The target is an ImmA/IrrE family metallo-endopeptidase from Rothia.

Target sequence: MPYDPYEHADQLGLHVIEGNPGKGNRGLWAGNGIIIIRPGLTCIQFRCTLAHEIVHAEYDPPIIPRHLSPKAEAKADRIAAERLIDRKEFSRLAEMYFDNPTQLAFELGVTPKLLETYIKHHTP

Starting antibody Fv, numbered sequentially along each of VH and VL: VH: QVQLQESGPGLVKPSETLSLTCTVSGFTHKFYGIHWVRQAPGKGLEWLGVIYITGDTDYNTPFTSRLTISVDTSKNQFSLKLSSVTAADTAVYYCARAQKGALEHWGQGTLVTVSS VL: EIVLTQSPDFQSVTPKEKVTITCRASQSVNNYLHWYQQKPDQSPKLLIKHISTLASGIPSRFSGSGSGTDFTLTINSLEAEDAATYYCQQSNNNPLTFGQGTKLEIK

Here is the predicted structure of the unmutated complex.
């Protein structure tokens, strides 16, 4: 089954609400079972942001204030990318779009940031 | 410049395993697939499968139970193994490097004959 | 699986004439349609990629056109060395598939 971050949030008992995650942020793991997502994101941005914040909900203690270490953010990106990107589909599409990373990210249904993270950790 | 060369025994007995090696040189990009294509005498081209930079493979449906494609990245060598061969597997076997879906570079091919 | 059907299977042509070969896909292959030339006892050689882009070193007398499901390879002013078998190939979906081939001979 392909990974669905909405289904995953529901399985974990997380409540996803639209709101202000703070300046410069698309999302926030606010603690107490609450994930805040900035309104007006594209479908791809929302999906990626939600997947990223779910990782914080799983692995990071409830944090108020809302910023995390660079290491925790990198881990969240790595795990979100691994969940969102099908490895076999990545292999096929990377052969086709290797010189157009924006299009490759679009075809994979992820943000360019998560694609870059995936490539770093899943290609030699 | 990318160069590919197939090698392996030209004769294989029925029911045995056909084993070929493709040696590739001149890599300039890391995002590639090495494809295997065969051609029975007097017949057209038949795609067997691919291995990508990630190590992932995809096989044509008739061959999923018999075909293994692998890579030794330290030697830039790609291997094809086709088990339980019959006379129908007699063909010229090619390896080719794809770029954006087009098979841009081909080896010269190696004839494999399946005969008692 | 996407089936590619070429037409004609065989064509005998006088030098300097225009030759067209068609390829029809059983479903859309978008722009992922490529053409190859194969001479006897040789490997296939890429002629045209992505419908209409000439591969490196291919003479300008070769051209490709089409969209979606219907594609054409054209040789404007046939030369003797163009006698070969021509294949279309799609890369829109795995498995990759080839047309059955079109053999060109010189009269």

All structures and outcomes are computed rather than measured, with each mutation assessed by scoring the interface of a predicted complex.

## VH Val50 to Ile and Tyr52 to Phe

Mutating VH Val50 to Ile and VH Tyr52 to Phe gives a mutant far inferior by the score to the starting design, which remains the baseline. In CDR-H2, VH Val50 only grazes target Glu95, whereas VH Tyr52 rests against target Ser91, Arg92 and Glu95. The mutant cannot be placed reliably on the target. Either the added bulk or the missing hydroxyl could be responsible.

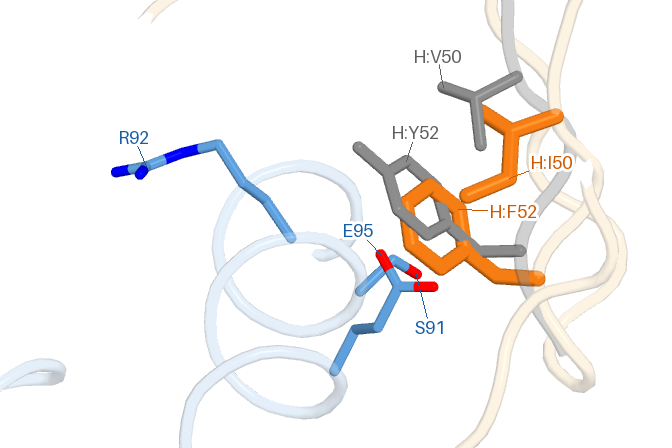
VH Tyr52 to Phe and Val50 to Ile, with old side chains in gray, new ones in orange and target Ser91, Arg92 and Glu95 in blue. Throughout, dashed lines are the polar contacts of just the one model drawn; some don't hold up in repeat predictions, and the text doesn't count them.

## VH Asp56 to Glu and VL Asn92 to His

With VH Asp56 to Glu and VL Asn92 to His, the antibody is more likely to bind, by the model, and both mutations enter the baseline. The longer CDR-H2 acid keeps the salt bridge to target Arg87 and trades a hydrogen bond to target Ser91 for packing against Lys88 and Ser91. In CDR-L3, a marginal contact with target Arg92 becomes a backbone hydrogen bond. Elsewhere, VH Lys30 loses its hydrogen bond to target Thr123. The gain cannot be assigned to either mutation alone.

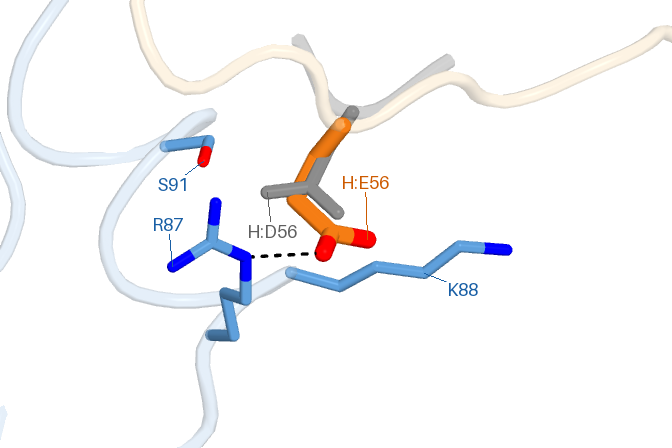
VH Asp56 to Glu, with target Arg87, Lys88 and Ser91.

## VH Glu56 to Asp and Ala98 to Tyr

Combining VH Glu56 to Asp with VH Ala98 to Tyr makes binding far less likely, by the model. The glutamate pairs with target Arg87, and the CDR-H3 alanine sits just within reach of target Glu95. No dependable complex emerges for the mutant. Since the starting design accommodates aspartate, crowding by the tyrosine is the likelier cause, although it is not tested alone.

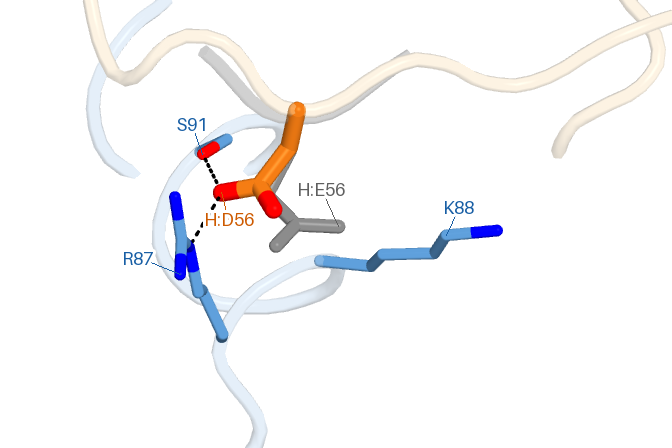
VH Glu56 to Asp, beside target Arg87, Lys88 and Ser91.

## VH Phe31 to Tyr

VH Phe31 to Tyr leaves the score essentially unchanged and is not retained. This CDR-H1 phenylalanine lies against target Ala94, Phe98, Ile119 and Thr123. Tyrosine keeps only the first two contacts, suggesting that the others contribute little.

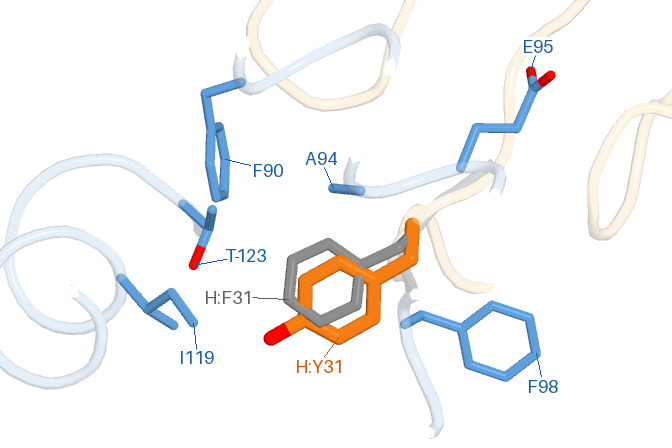
VH Phe31 to Tyr, near target Ala94, Phe98, Ile119 and Thr123.

## VH Asp58 to Glu

The VH Asp58 to Glu mutant is comparable by the score, so the baseline stands. Both acids only brush target Lys88, and the extra methylene creates no new interaction at this peripheral CDR-H2 position.

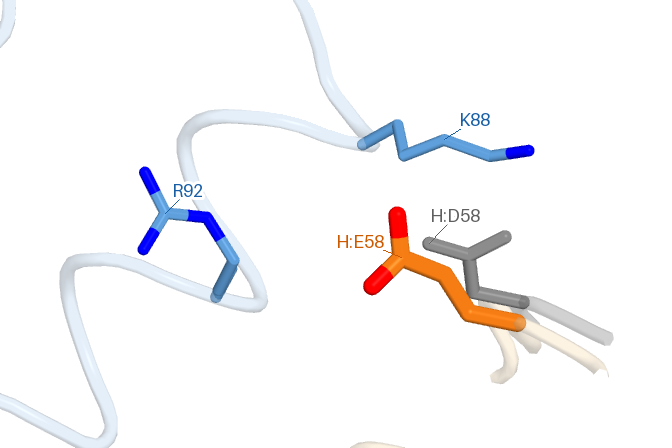
VH Asp58 to Glu, with target Lys88 and Arg92.

## VH Phe31 to Met

By the model, VH Phe31 to Met makes binding neither more nor less likely, and phenylalanine stays. Methionine touches target Phe98 and Thr123 but gives up Ala94 and Ile119. A flexible hydrophobic side chain can apparently stand in for the ring.

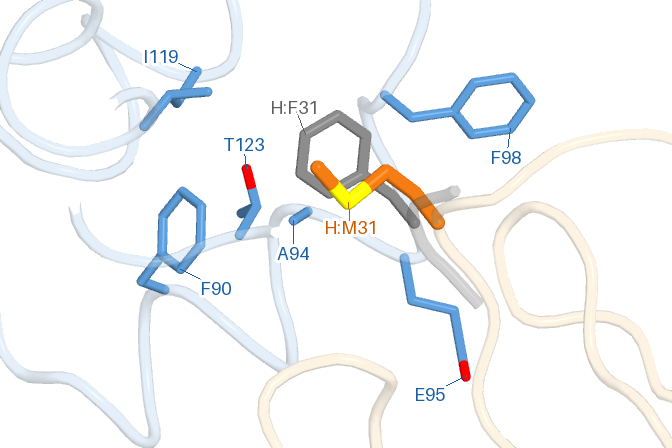
VH Phe31 to Met, near target Ala94, Phe98, Ile119 and Thr123.

## VH Gly33 to Lys

VH Gly33 to Lys is far inferior by the score and is discarded. The CDR-H1 glycine hydrogen-bonds through its backbone to target Glu95, while the mutant has no well-defined binding mode. Although lysine complements the charge of glutamate, so close an approach probably leaves no room for a long side chain.

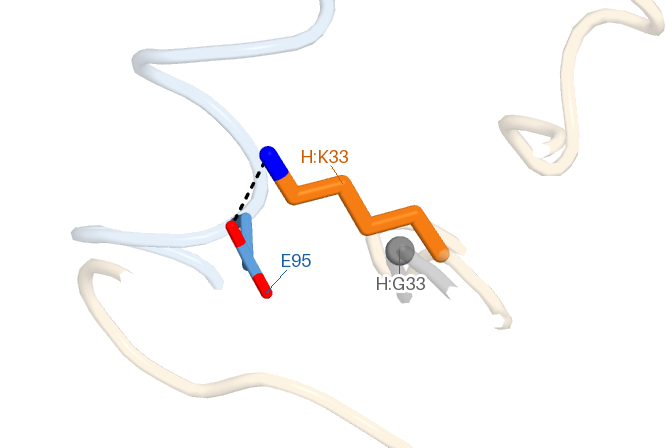
VH Gly33 to Lys, beside target Glu95.

## VH Tyr52 to Gln

Changing VH Tyr52 to Gln leaves the antibody much less likely to bind, by the model, and tyrosine is kept. The ring covers target Ser91, Arg92 and Glu95, and with glutamine the antibody's placement becomes uncertain. Together with the earlier phenylalanine double mutant, this suggests that both ring and hydroxyl may matter, though the hydroxyl's role is not isolated.

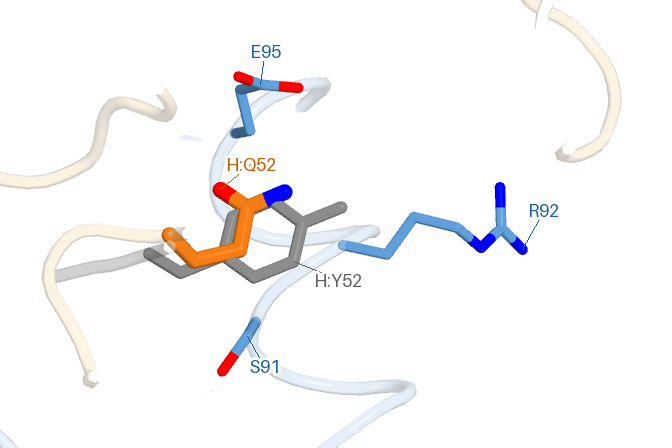
VH Tyr52 to Gln, with target Ser91, Arg92 and Glu95.

## VH Glu56 to Asp and VL Asn94 to Tyr

The mutant carrying VH Glu56 to Asp and VL Asn94 to Tyr is inferior by the score and is set aside. Aspartate preserves the salt bridge to target Arg87 and regains the hydrogen bond to Ser91. The CDR-L3 tyrosine leans on target Arg92, which asparagine hardly reaches, and VH Phe31 gains contact with target Phe90. However, two backbone hydrogen bonds disappear, from VH Thr54 to target Arg87 and from VL His92 to target Arg92. These losses may outweigh the gains, but which mutation causes them is unresolved.

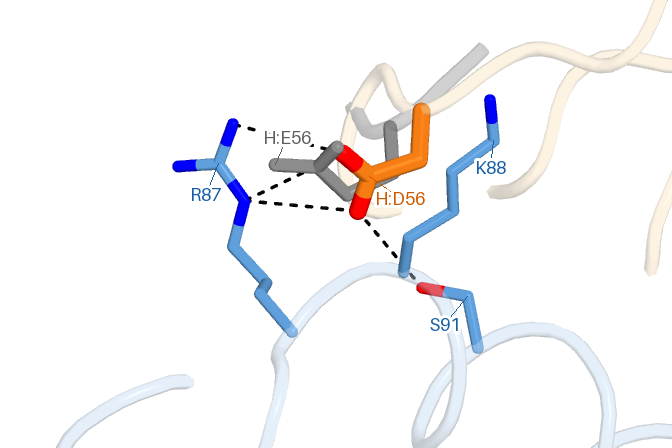
VH Glu56 to Asp, with target Arg87, Lys88 and Ser91.

## VH Thr54 to Gln and Glu56 to Tyr

Together, VH Thr54 to Gln and VH Glu56 to Tyr are greatly inferior by the score, and neither is kept. The threonine hydrogen-bonds to target Arg87 and Ser91 and touches Phe90, while the glutamate supplies the salt bridge to Arg87. The mutant yields no trustworthy complex, plausibly because it enlarges both side chains and removes a complementary charge.

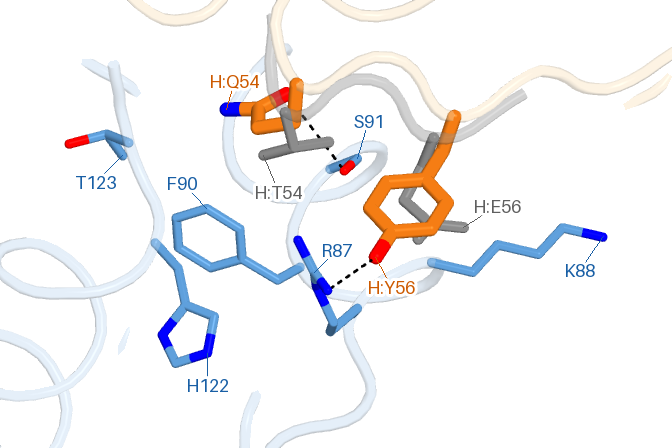
VH Thr54 to Gln and Glu56 to Tyr, near target Arg87, Lys88, Phe90 and Ser91.

## VH Phe31 to Leu and Tyr52 to Asp

Pairing VH Phe31 to Leu with VH Tyr52 to Asp makes binding much less likely, by the model, so the baseline is unchanged. Two rings are removed, one facing target Ala94 and Phe98 and the other spanning Ser91, Arg92 and Glu95, and no reliable arrangement is predicted. Aspartate is the stronger suspect, since VH position 52 is sensitive on its own and an acid could repel target Glu95, but leucine may contribute.

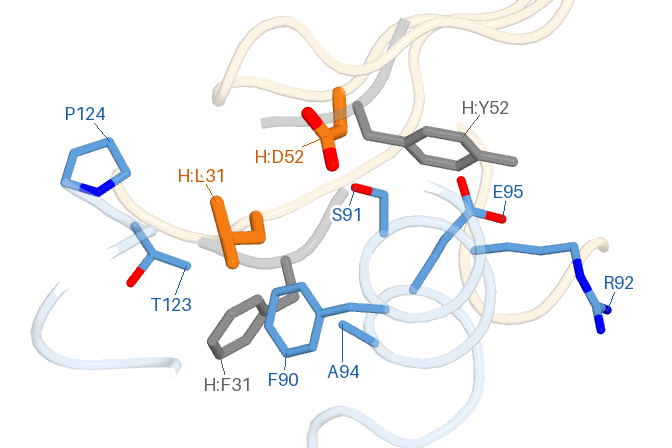
VH Phe31 to Leu and Tyr52 to Asp, superimposed on the baseline pose, with target Ser91, Arg92, Ala94 and Glu95.

## VH Gly101 to Glu

VH Gly101 to Glu is inferior by the score and is not adopted. This CDR-H3 glycine lies at the edge of contact with target Glu95. The mutant's orientation is uncertain, so crowding and repulsion between the acids remain only possible explanations.

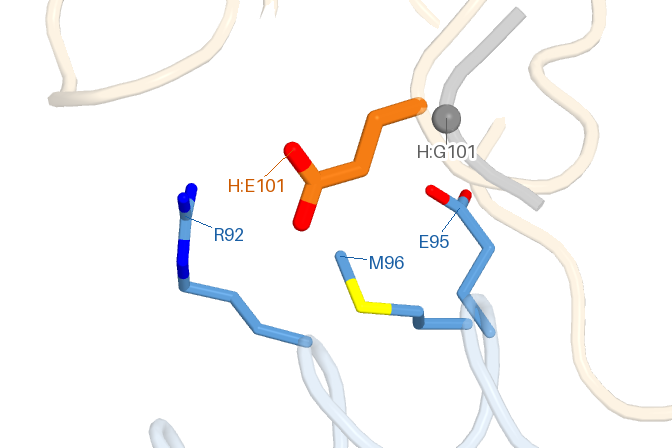
VH Gly101 to Glu, with target Arg92, Glu95 and Met96.

## VH Ile53 to Phe

The VH Ile53 to Phe mutant is superior by the score and becomes the baseline. Isoleucine reaches only target Pro124, whereas phenylalanine settles against target Phe90, Ala94 and Thr123. Its CDR-H2 neighbour VH Thr54 also gains packing against target Ser91. The larger ring probably fills a mostly nonpolar space between the target's helix and terminal loop.

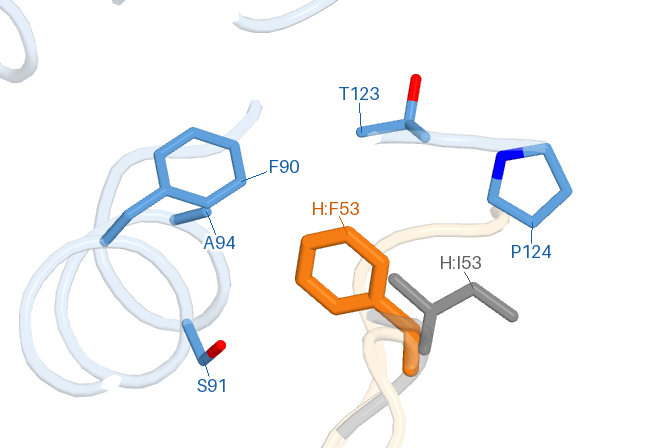
VH Ile53 to Phe, near target Phe90, Ala94, Thr123 and Pro124.

## VH Lys100 to Asn and VL His92 to Gln

With VH Lys100 to Asn and VL His92 to Gln, binding is about as likely as before, by the model, and neither is carried forward. In CDR-H3, asparagine retains the backbone hydrogen bond with target Glu95 and the contact with Phe98. It replaces the salt bridge to target Asp99 with a hydrogen bond and adds another to the backbone of Met96. The VL glutamine loses the hydrogen bond to target Arg92. The mutations may each be neutral or may offset one another.

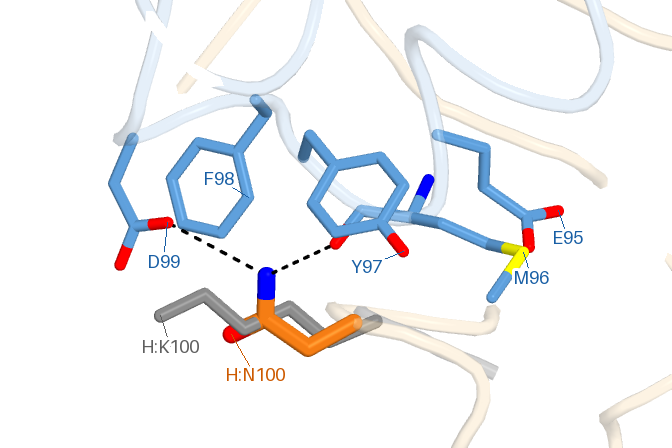
VH Lys100 to Asn, with target Glu95, Met96, Phe98 and Asp99.

## VH Phe31 to Tyr alongside Phe53

Repeated with VH Phe53 present, VH Phe31 to Tyr is superior by the score and is retained. In this background, both the old and new rings contact target Ala94 and Phe98, while VH Phe53 exchanges its contact with target Ala94 for one with Pro124. These contacts do not clearly explain the gain, but the earlier neutral result indicates that the effect depends on VH position 53.

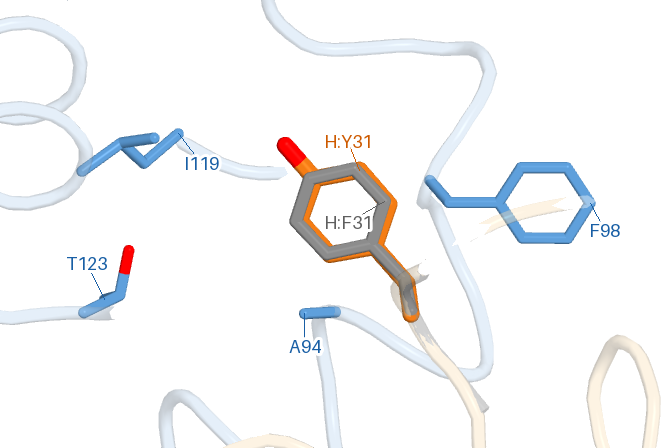
VH Phe31 to Tyr, with target Ala94, Phe98, Ile119 and Thr123.

## What the predictions favor

The best design carries VH Phe31 to Tyr, VH Ile53 to Phe, VH Asp56 to Glu and VL Asn92 to His. It is far superior to the start by the score, and its interface is predicted with confidence.

Final sequence: VH: QVQLQESGPGLVKPSETLSLTCTVSGFTHKYYGIHWVRQAPGKGLEWLGVIYFTGETDYNTPFTSRLTISVDTSKNQFSLKLSSVTAADTAVYYCARAQKGALEHWGQGTLVTVSS VL: EIVLTQSPDFQSVTPKEKVTITCRASQSVNNYLHWYQQKPDQSPKLLIKHISTLASGIPSRFSGSGSGTDFTLTINSLEAEDAATYYCQQSHNNPLTFGQGTKLEIK

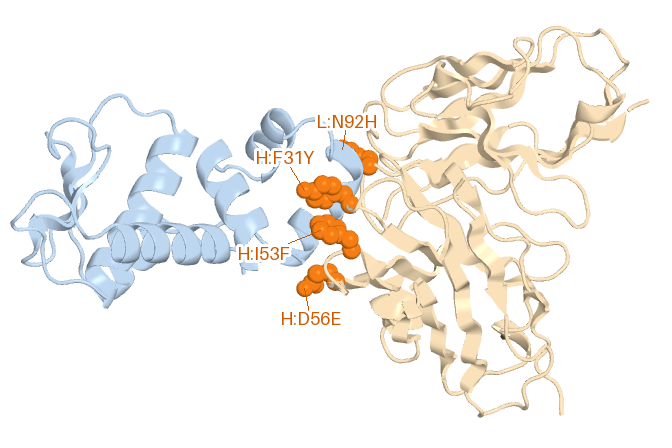
The final complex, with the target in pale blue, the antibody in pale orange and side chains that differ from the start as orange spheres.

The predictions favor a close fit around target Glu95, which receives hydrogen bonds from VH Gly33, VH His35 and the VH Lys100 backbone, with VH Tyr52 lying alongside. Target Arg87 and Ser91 suit the small, polar VH Thr54 and an acid at VH position 56, best as glutamate accompanied by VL His92. The nonpolar surface favors aromatic residues: VH Phe53 against target Phe90, its partner VH Tyr31 against target Ala94 and Phe98, and the unvaried VL Tyr32 against target Met96.

VH positions 31, 58 and 100 allow some variation. The predictions argue against replacing VH Tyr52, placing long side chains near target Glu95 at VH positions 33, 101 and probably 98, or enlarging VH Thr54 while removing the neighbouring acid.